Biochemist: The target is an acyl carrier protein from Nocardiaceae, and the site is a mostly helical surface with adjoining loops.

The target sequence: MTIDDELRAIVAKTTGLQASDLADEDHVHDHLGLSSLDLIAVYGYFEDKYEISISDSEADEVLTLLQLQQLIQSKAAAGSQC

The starting binder: SERSYEIRFGRYRLRVRDENGKEFEVDLDRFVRTLRILGRGPSSIRYYARRYVRRELPNLSPEDREEIVEYFVERAREYFEEMEELEEEEEEE

In silico complex, binder last:
């Protein structure tokens, strides 16, 4: 399962939406209804799984579902180079 | 001595107001459900609570933040156990 697939499944379960209804341009707070606490939990899951660290300043840059996926993917890819 | 913050409880809510009058509200039901969706157990609650409290109440002392974290952990853990018990009873039918 890719990070994108896994993230979309988590978001769908958290929000009650279907994964097929999630659009890349959906805003994580305004459109998807994820709270700051929801996002902290999501980040912690991926940080633990991929042994990465996502700072609060990096997380603050995320507005859309696509940006969220890209942040996690880029951090996971950078960690795998070691 | 008086605290530099105020905590109010509902069944599913924790509201904290710091000495500057800034208020934060936590939806414990949503939080616990999110952790369960992620496959995280009650042992993870303290980590997430600490991170959230540091982010939302940066002006409080570390000691005050840890007191808030302990309230957060206690309430979330109780709710976590309540939900696990309900799920086990339903599955055993």
């Amino acid at each position: 399962m890719t990070i994108d697939d896994e993230l979309r499944a988590i978001v769908a379960k958290t929000t009650g939406l279907q994964a097929s209804d999630l659009a890349d341009e959906d805003h994580v707070h305004d459109h998807l209804g994820l709270s700051s606490l929801d996002l902290i939990a999501v980040y912690g899951y991926f940080e633990d799984k991929y042994e990465i660290s996502i700072s609060d300043s990096e997380a603050d840059e995320v507005l859309t579902l696509l940006q969220l996926q890209q942040l996690i993917q880029s951090k996971a890819a950078a960690g795998s180079q070691c | 001595s008086e605290r530099s913050y105020e905590i109010r409880f509902g069944r599913y809510r924790l509201r904290v107001r710091d000495e500057n009058g800034k208020e934060f509200e936590v939806d414990l039901d949503r939080f616990v459900r999110t952790l369960r969706i992620l496959g995280r157990g009650p042992s993870s609650i303290r980590y997430y609570a600490r991170r959230y409290v540091r982010r939302e109440l940066p002006n409080l002392s570390p000691e005050d933040r840890e007191e808030i974290v302990e309230y957060f952990v206690e309430r979330a853990r109780e709710y976590f156990e309540e939900m696990e018990e309900l799920e086990e009873e339903e599955e055993e039918e």

Structural biologist: Every structure and binding outcome here comes from computation rather than experiment. Each round makes replacements in the best binder so far, the reference, and is judged against it.

Biochemist: Rate V26A/R40F/Y52L as positive, negative or null for affinity.

Structural biologist: Null, by prediction, so the reference stays. Binder position 40 trades a salt bridge to target Asp48 for packing against Tyr45. Leu52 keeps target Leu37 and Ile40 and adds Ser36, while Ala26 loses a glancing contact. Gains and losses may cancel.

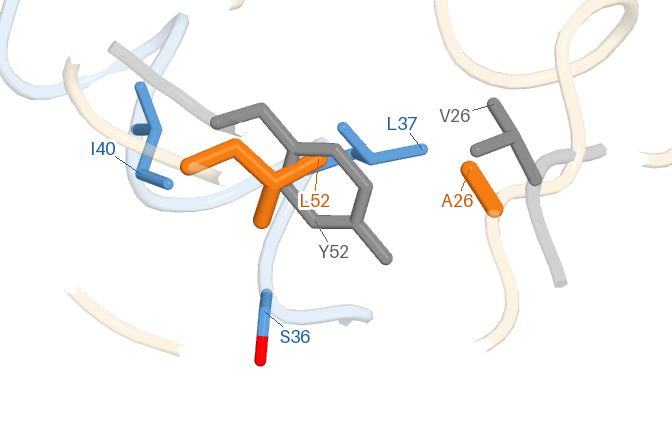
Y52L and V26A, with old side chains gray, new ones orange, and target Ser36, Leu37 and Ile40 blue. The close-ups each come from a single predicted structure, whose polar contacts are dashed; some don't hold up in repeat predictions, and the text doesn't count them.

Biochemist: Is binding diminished in the T34L variant?

Structural biologist: No, predicted binding is enhanced. Thr34, in the binder's first helix, hydrogen-bonds to target Asp38; leucine instead rests against Thr14, Asp38 and Ala41. Burying more nonpolar surface probably outweighs the lost bond. This becomes the reference.

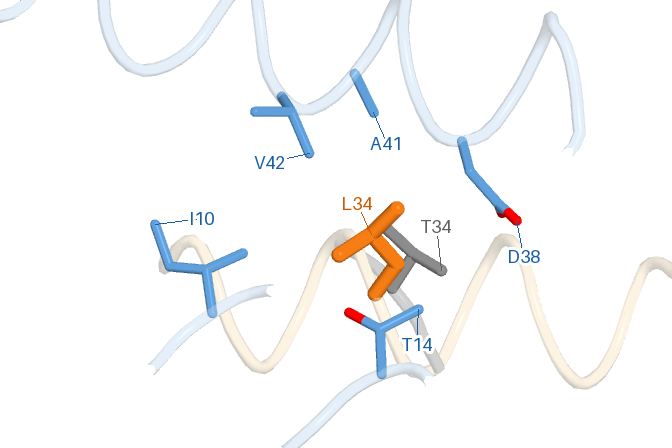
T34L beside target Thr14, Asp38 and Ala41.

Biochemist: Does I37Y/R40F/Y48F favour or disfavour binding?

Structural biologist: It favours modelled binding, and all three carry forward. Binder Tyr37 reaches target Ile10 as well as Lys13. Phe40, in a binder loop, gives up polar contacts to lie against target Gly44 and Tyr45, while binder Phe48 keeps the tyrosine's partners. Broader hydrophobic coverage may help, but no single replacement can be credited.

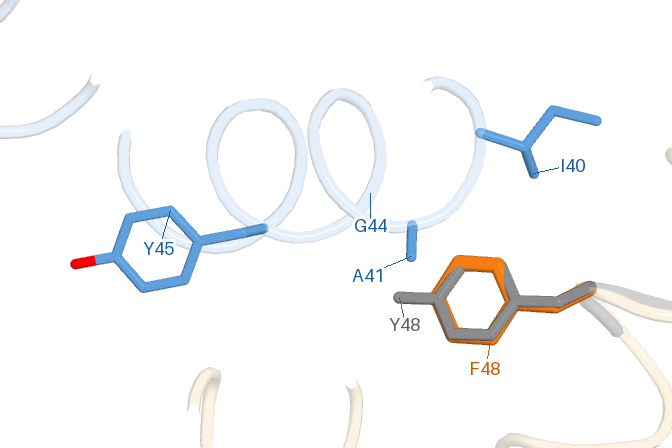
Y48F with target Ile40, Ala41, Gly44 and Tyr45.

Biochemist: In what direction, if any, does E2S/Y52F/R55K move binding?

Structural biologist: It is predicted to stay put, and the reference holds. In the binder's second helix, Phe52 preserves the packing and Lys55 the salt bridge to target Asp60. Binder position 2 makes no lasting contact.

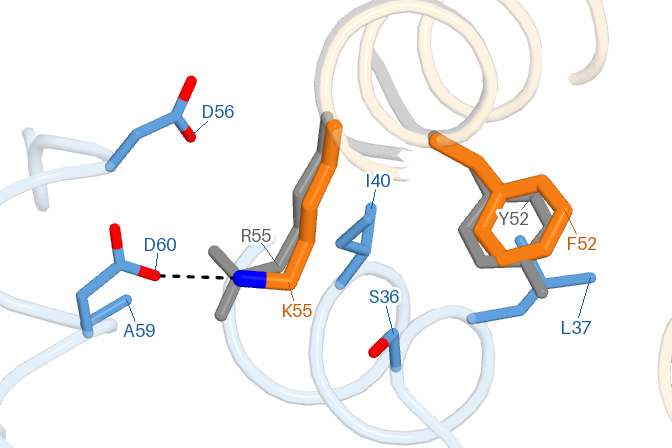
Y52F and R55K near target Ser36, Leu37, Ile40 and Asp60.

Biochemist: How does E93Q rate for affinity?

Structural biologist: Null, as computed, so it is dropped. The binder's last residue has no stable hold on the target, charged or neutral.

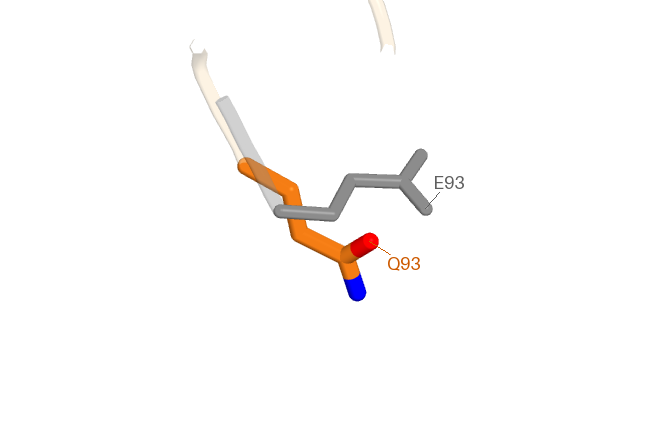
E93Q, with no target residue close enough to draw.

Biochemist: Does M83V diminish binding?

Structural biologist: No, expected binding is undiminished, but no better, so the reference stands. Neither side chain engages the target from this spot in the binder's third helix.

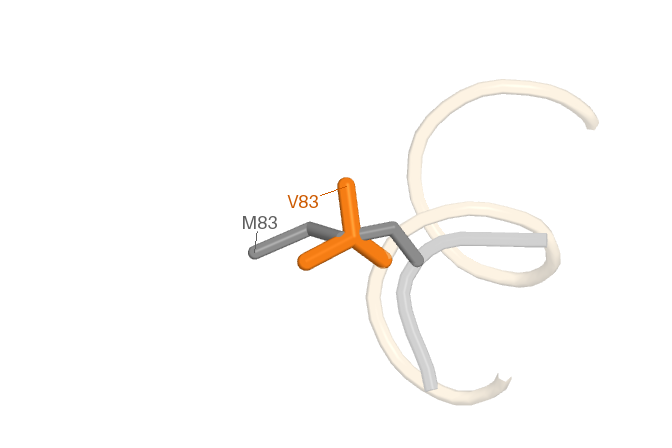
M83V, with no target residue nearby.

Biochemist: Comment on whether R30L/F31R/R51N favours binding.

Structural biologist: It strongly disfavours predicted binding and is discarded. In the reference, binder Arg30 pairs with target Asp38, binder Phe31 covers target Leu37, and binder Arg51 bridges target Glu47 and Asp56. The variant cannot be placed reliably, so I can only infer that removing salt bridges and putting charge beside a leucine is costly.

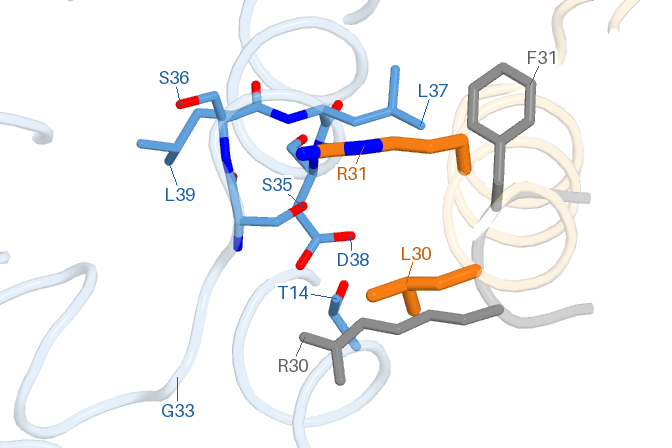
R30L and F31R laid onto the earlier design's pose, near target Gly33, Leu37 and Asp38.

Biochemist: Which way, if any, does E81D/E88R move binding?

Structural biologist: Neither way in the model, and the reference is unchanged. Both positions, in the binder's third helix, lack steady contacts, which may be why even a charge reversal is tolerated.

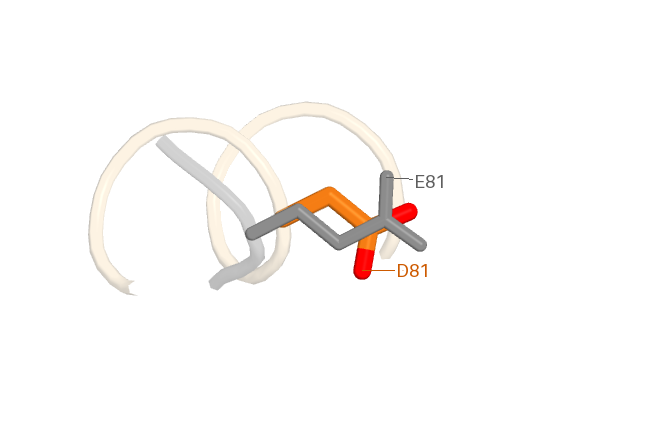
E81D, with no target residue in range.

Biochemist: Is R51M/Y52M/E56D positive, negative or null?

Structural biologist: Negative for predicted affinity, so it is set aside. Binder Met51 still touches target Ile40, but loses arginine's salt bridges to Glu47 and Asp56 and its hydrogen bond to the Ile54 backbone. Binder Met52 retains only target Leu37, while the binder's own Asp56 keeps the bond to target Ser36. Lost charge pairing and thinner packing plausibly share the blame.

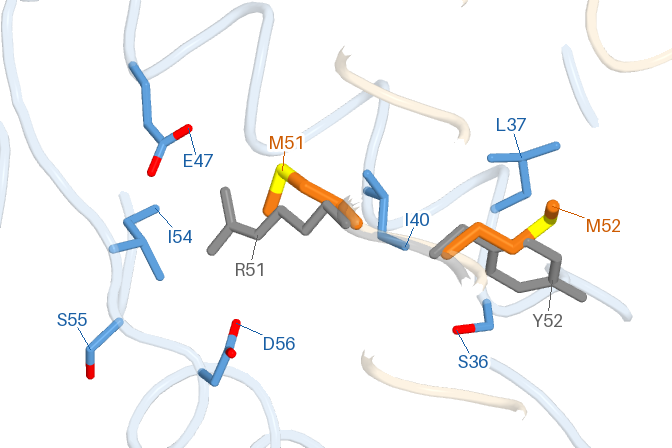
R51M and Y52M with target Leu37, Ile40, Glu47, Ile54 and Asp56.

Biochemist: Is binding diminished with L38Q/Y52T/R55P?

Structural biologist: Yes, greatly, by prediction, and the reference stays. No dependable arrangement emerges. Binder Leu38 normally nestles among target Ile10, Ala41 and Tyr45, a likely poor setting for polar glutamine. Threonine removes an aromatic ring, and proline forfeits the bridge to target Asp60 and may distort the binder's helix.

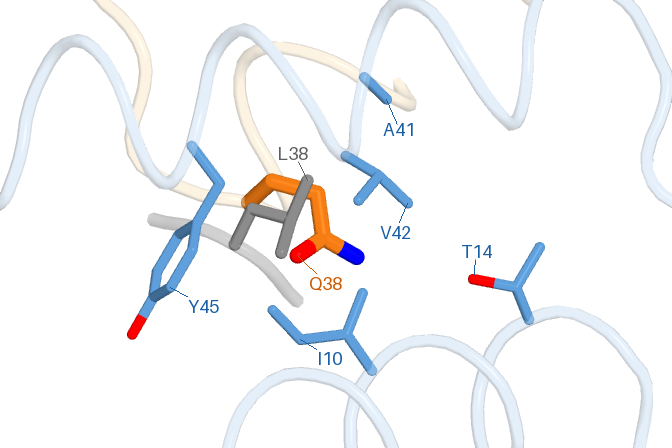
L38Q near target Ile10, Ala41 and Tyr45.

Biochemist: Does D29K/Y52F/E92L favour or disfavour binding?

Structural biologist: It favours computed binding and becomes the reference. Binder Phe52 keeps target Leu37 and Ile40, while binder Arg55 and Glu56 gain packing on target Asp56 and Ser36, respectively. The other replacements make no steady contact, though shedding negative charge might suit this acidic target. Y52F also appears in an earlier neutral round, so the cause is unsettled.

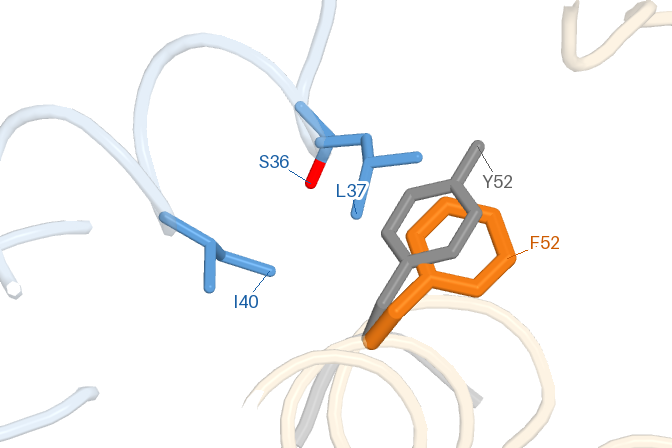
Y52F beside target Ser36, Leu37 and Ile40.

Biochemist: In what direction, if any, does F52L/R55E move binding?

Structural biologist: Downward in the prediction, so neither is kept. Binder Glu55 replaces a salt bridge with negative charge near target Asp56 and Asp60. Repulsion seems the likelier cause, since binder Leu52 maintains packing, but the two are not separated here.

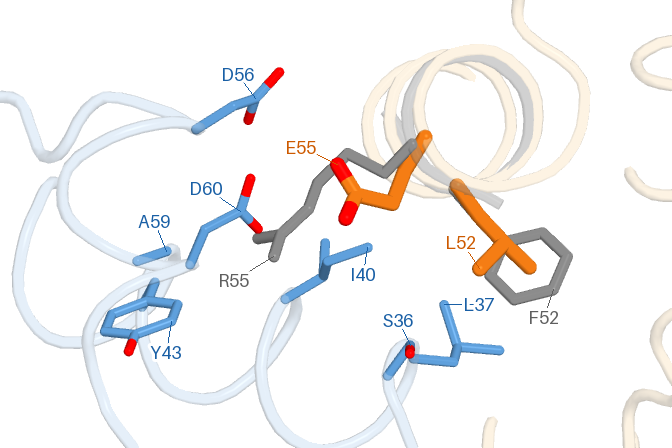
R55E and F52L with target Leu37, Ile40, Asp56 and Asp60.

Biochemist: Rate Y12S/R55K for affinity.

Structural biologist: Positive, as modelled, and both carry forward. Binder Lys55 keeps the bridge to target Asp60 with less packing than arginine, and binder position 12 remains without a steady partner. Binder Val26 gains contact with target Leu37, but binder Arg54 loses a salt bridge. These contacts do not readily explain the improvement.

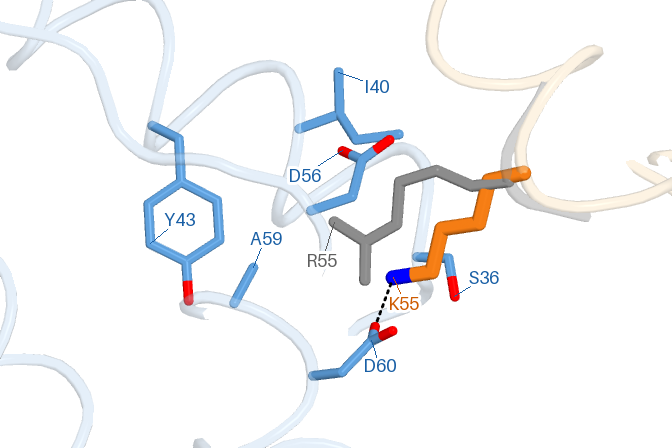
R55K near target Ile40, Asp56 and Asp60.

Biochemist: Is binding diminished in R3D/P42K?

Structural biologist: No, it is predicted to be about the same, and the reference remains. Neither binder position holds onto the target before or after.

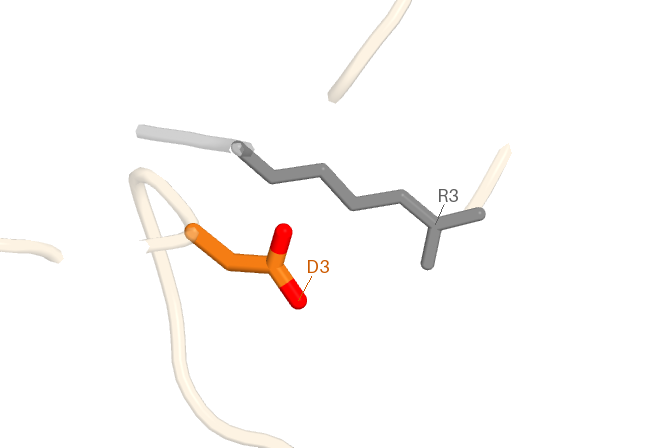
R3D, with no target residue near enough to show.

Biochemist: Comment on whether V26L/L34Q/F48T favours binding.

Structural biologist: It heavily disfavours expected binding and is rejected. With no trustworthy placement, the reasons are inferred. Binder Gln34 puts a polar amide where leucine packs, and Thr48 removes the ring covering target Ile40, Ala41 and Gly44. The larger binder Leu26 might also crowd target Leu37.

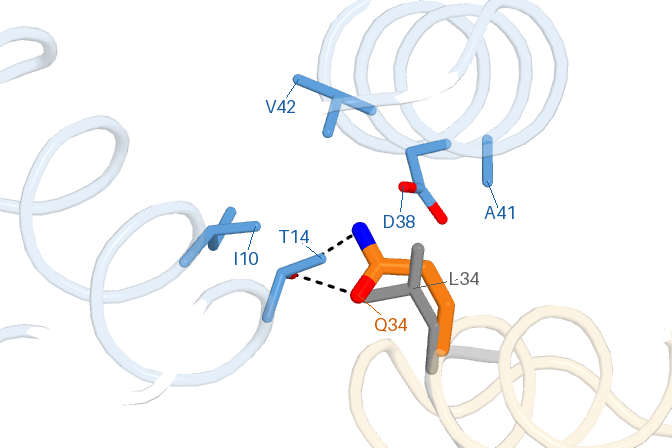
L34Q with target Thr14, Asp38 and Ala41.

Biochemist: Which way, if any, does R30H/F31H/L38I move binding?

Structural biologist: Sharply downward, as computed, so the reference holds. Binder His30 only grazes the target, losing the salt bridge to its Asp38. Binder His31 hydrogen-bonds to that aspartate but offers target Leu37 a more polar ring, and binder Ile38 loses target Ala41. The new contacts apparently fail to compensate.

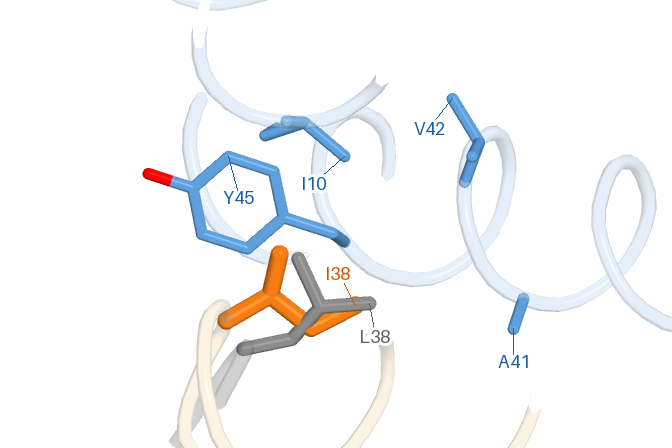
L38I beside target Ile10, Ala41, Val42 and Tyr45.

Biochemist: Which design is best overall?

Structural biologist: The one carrying Y12S/D29K/T34L/I37Y/R40F/Y48F/Y52F/R55K/E92L. Its predicted binding is far better than the starting binder's, and its interface is modelled with confidence.

Its sequence: SERSYEIRFGRSRLRVRDENGKEFEVDLKRFVRLLRYLGFGPSSIRYFARRFVRKELPNLSPEDREEIVEYFVERAREYFEEMEELEEEEELE

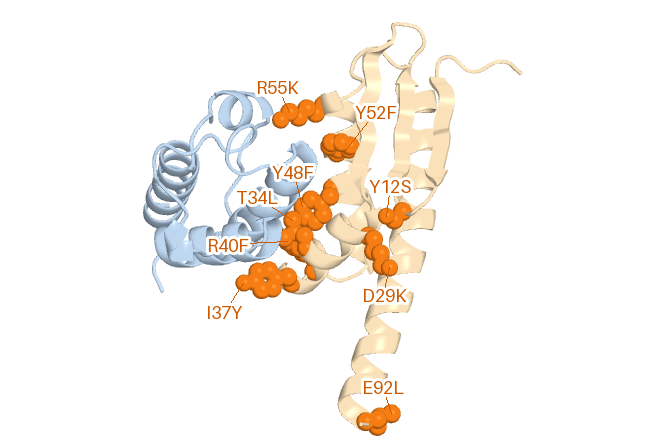
The whole final complex, target pale blue and binder pale orange, with side chains that differ from the start as orange spheres.

Biochemist: What does this target want from a binder?

Structural biologist: The predictions favour a hydrophobic centre flanked by positive charge. Binder Leu34, Tyr37, Leu38 and Phe40 supply aliphatic and aromatic cover for the patch around target Ile10, Ala41 and Tyr45. Binder Val26 and phenylalanines 31, 48, 52 and 72 cover target Leu37 and Ile40.

Around that centre, binder Arg30 pairs with target Asp38, binder Arg51 with target Glu47 and Asp56, and lysine or arginine at binder position 55 with target Asp60. Replacements confined to positions away from the interface change little.

Although the setbacks all involve several replacements at once, the predictions argue against polar side chains at binder positions 31, 34, 38 and 48, against losing the arginines at 30 and 51, and against glutamate or proline at 55.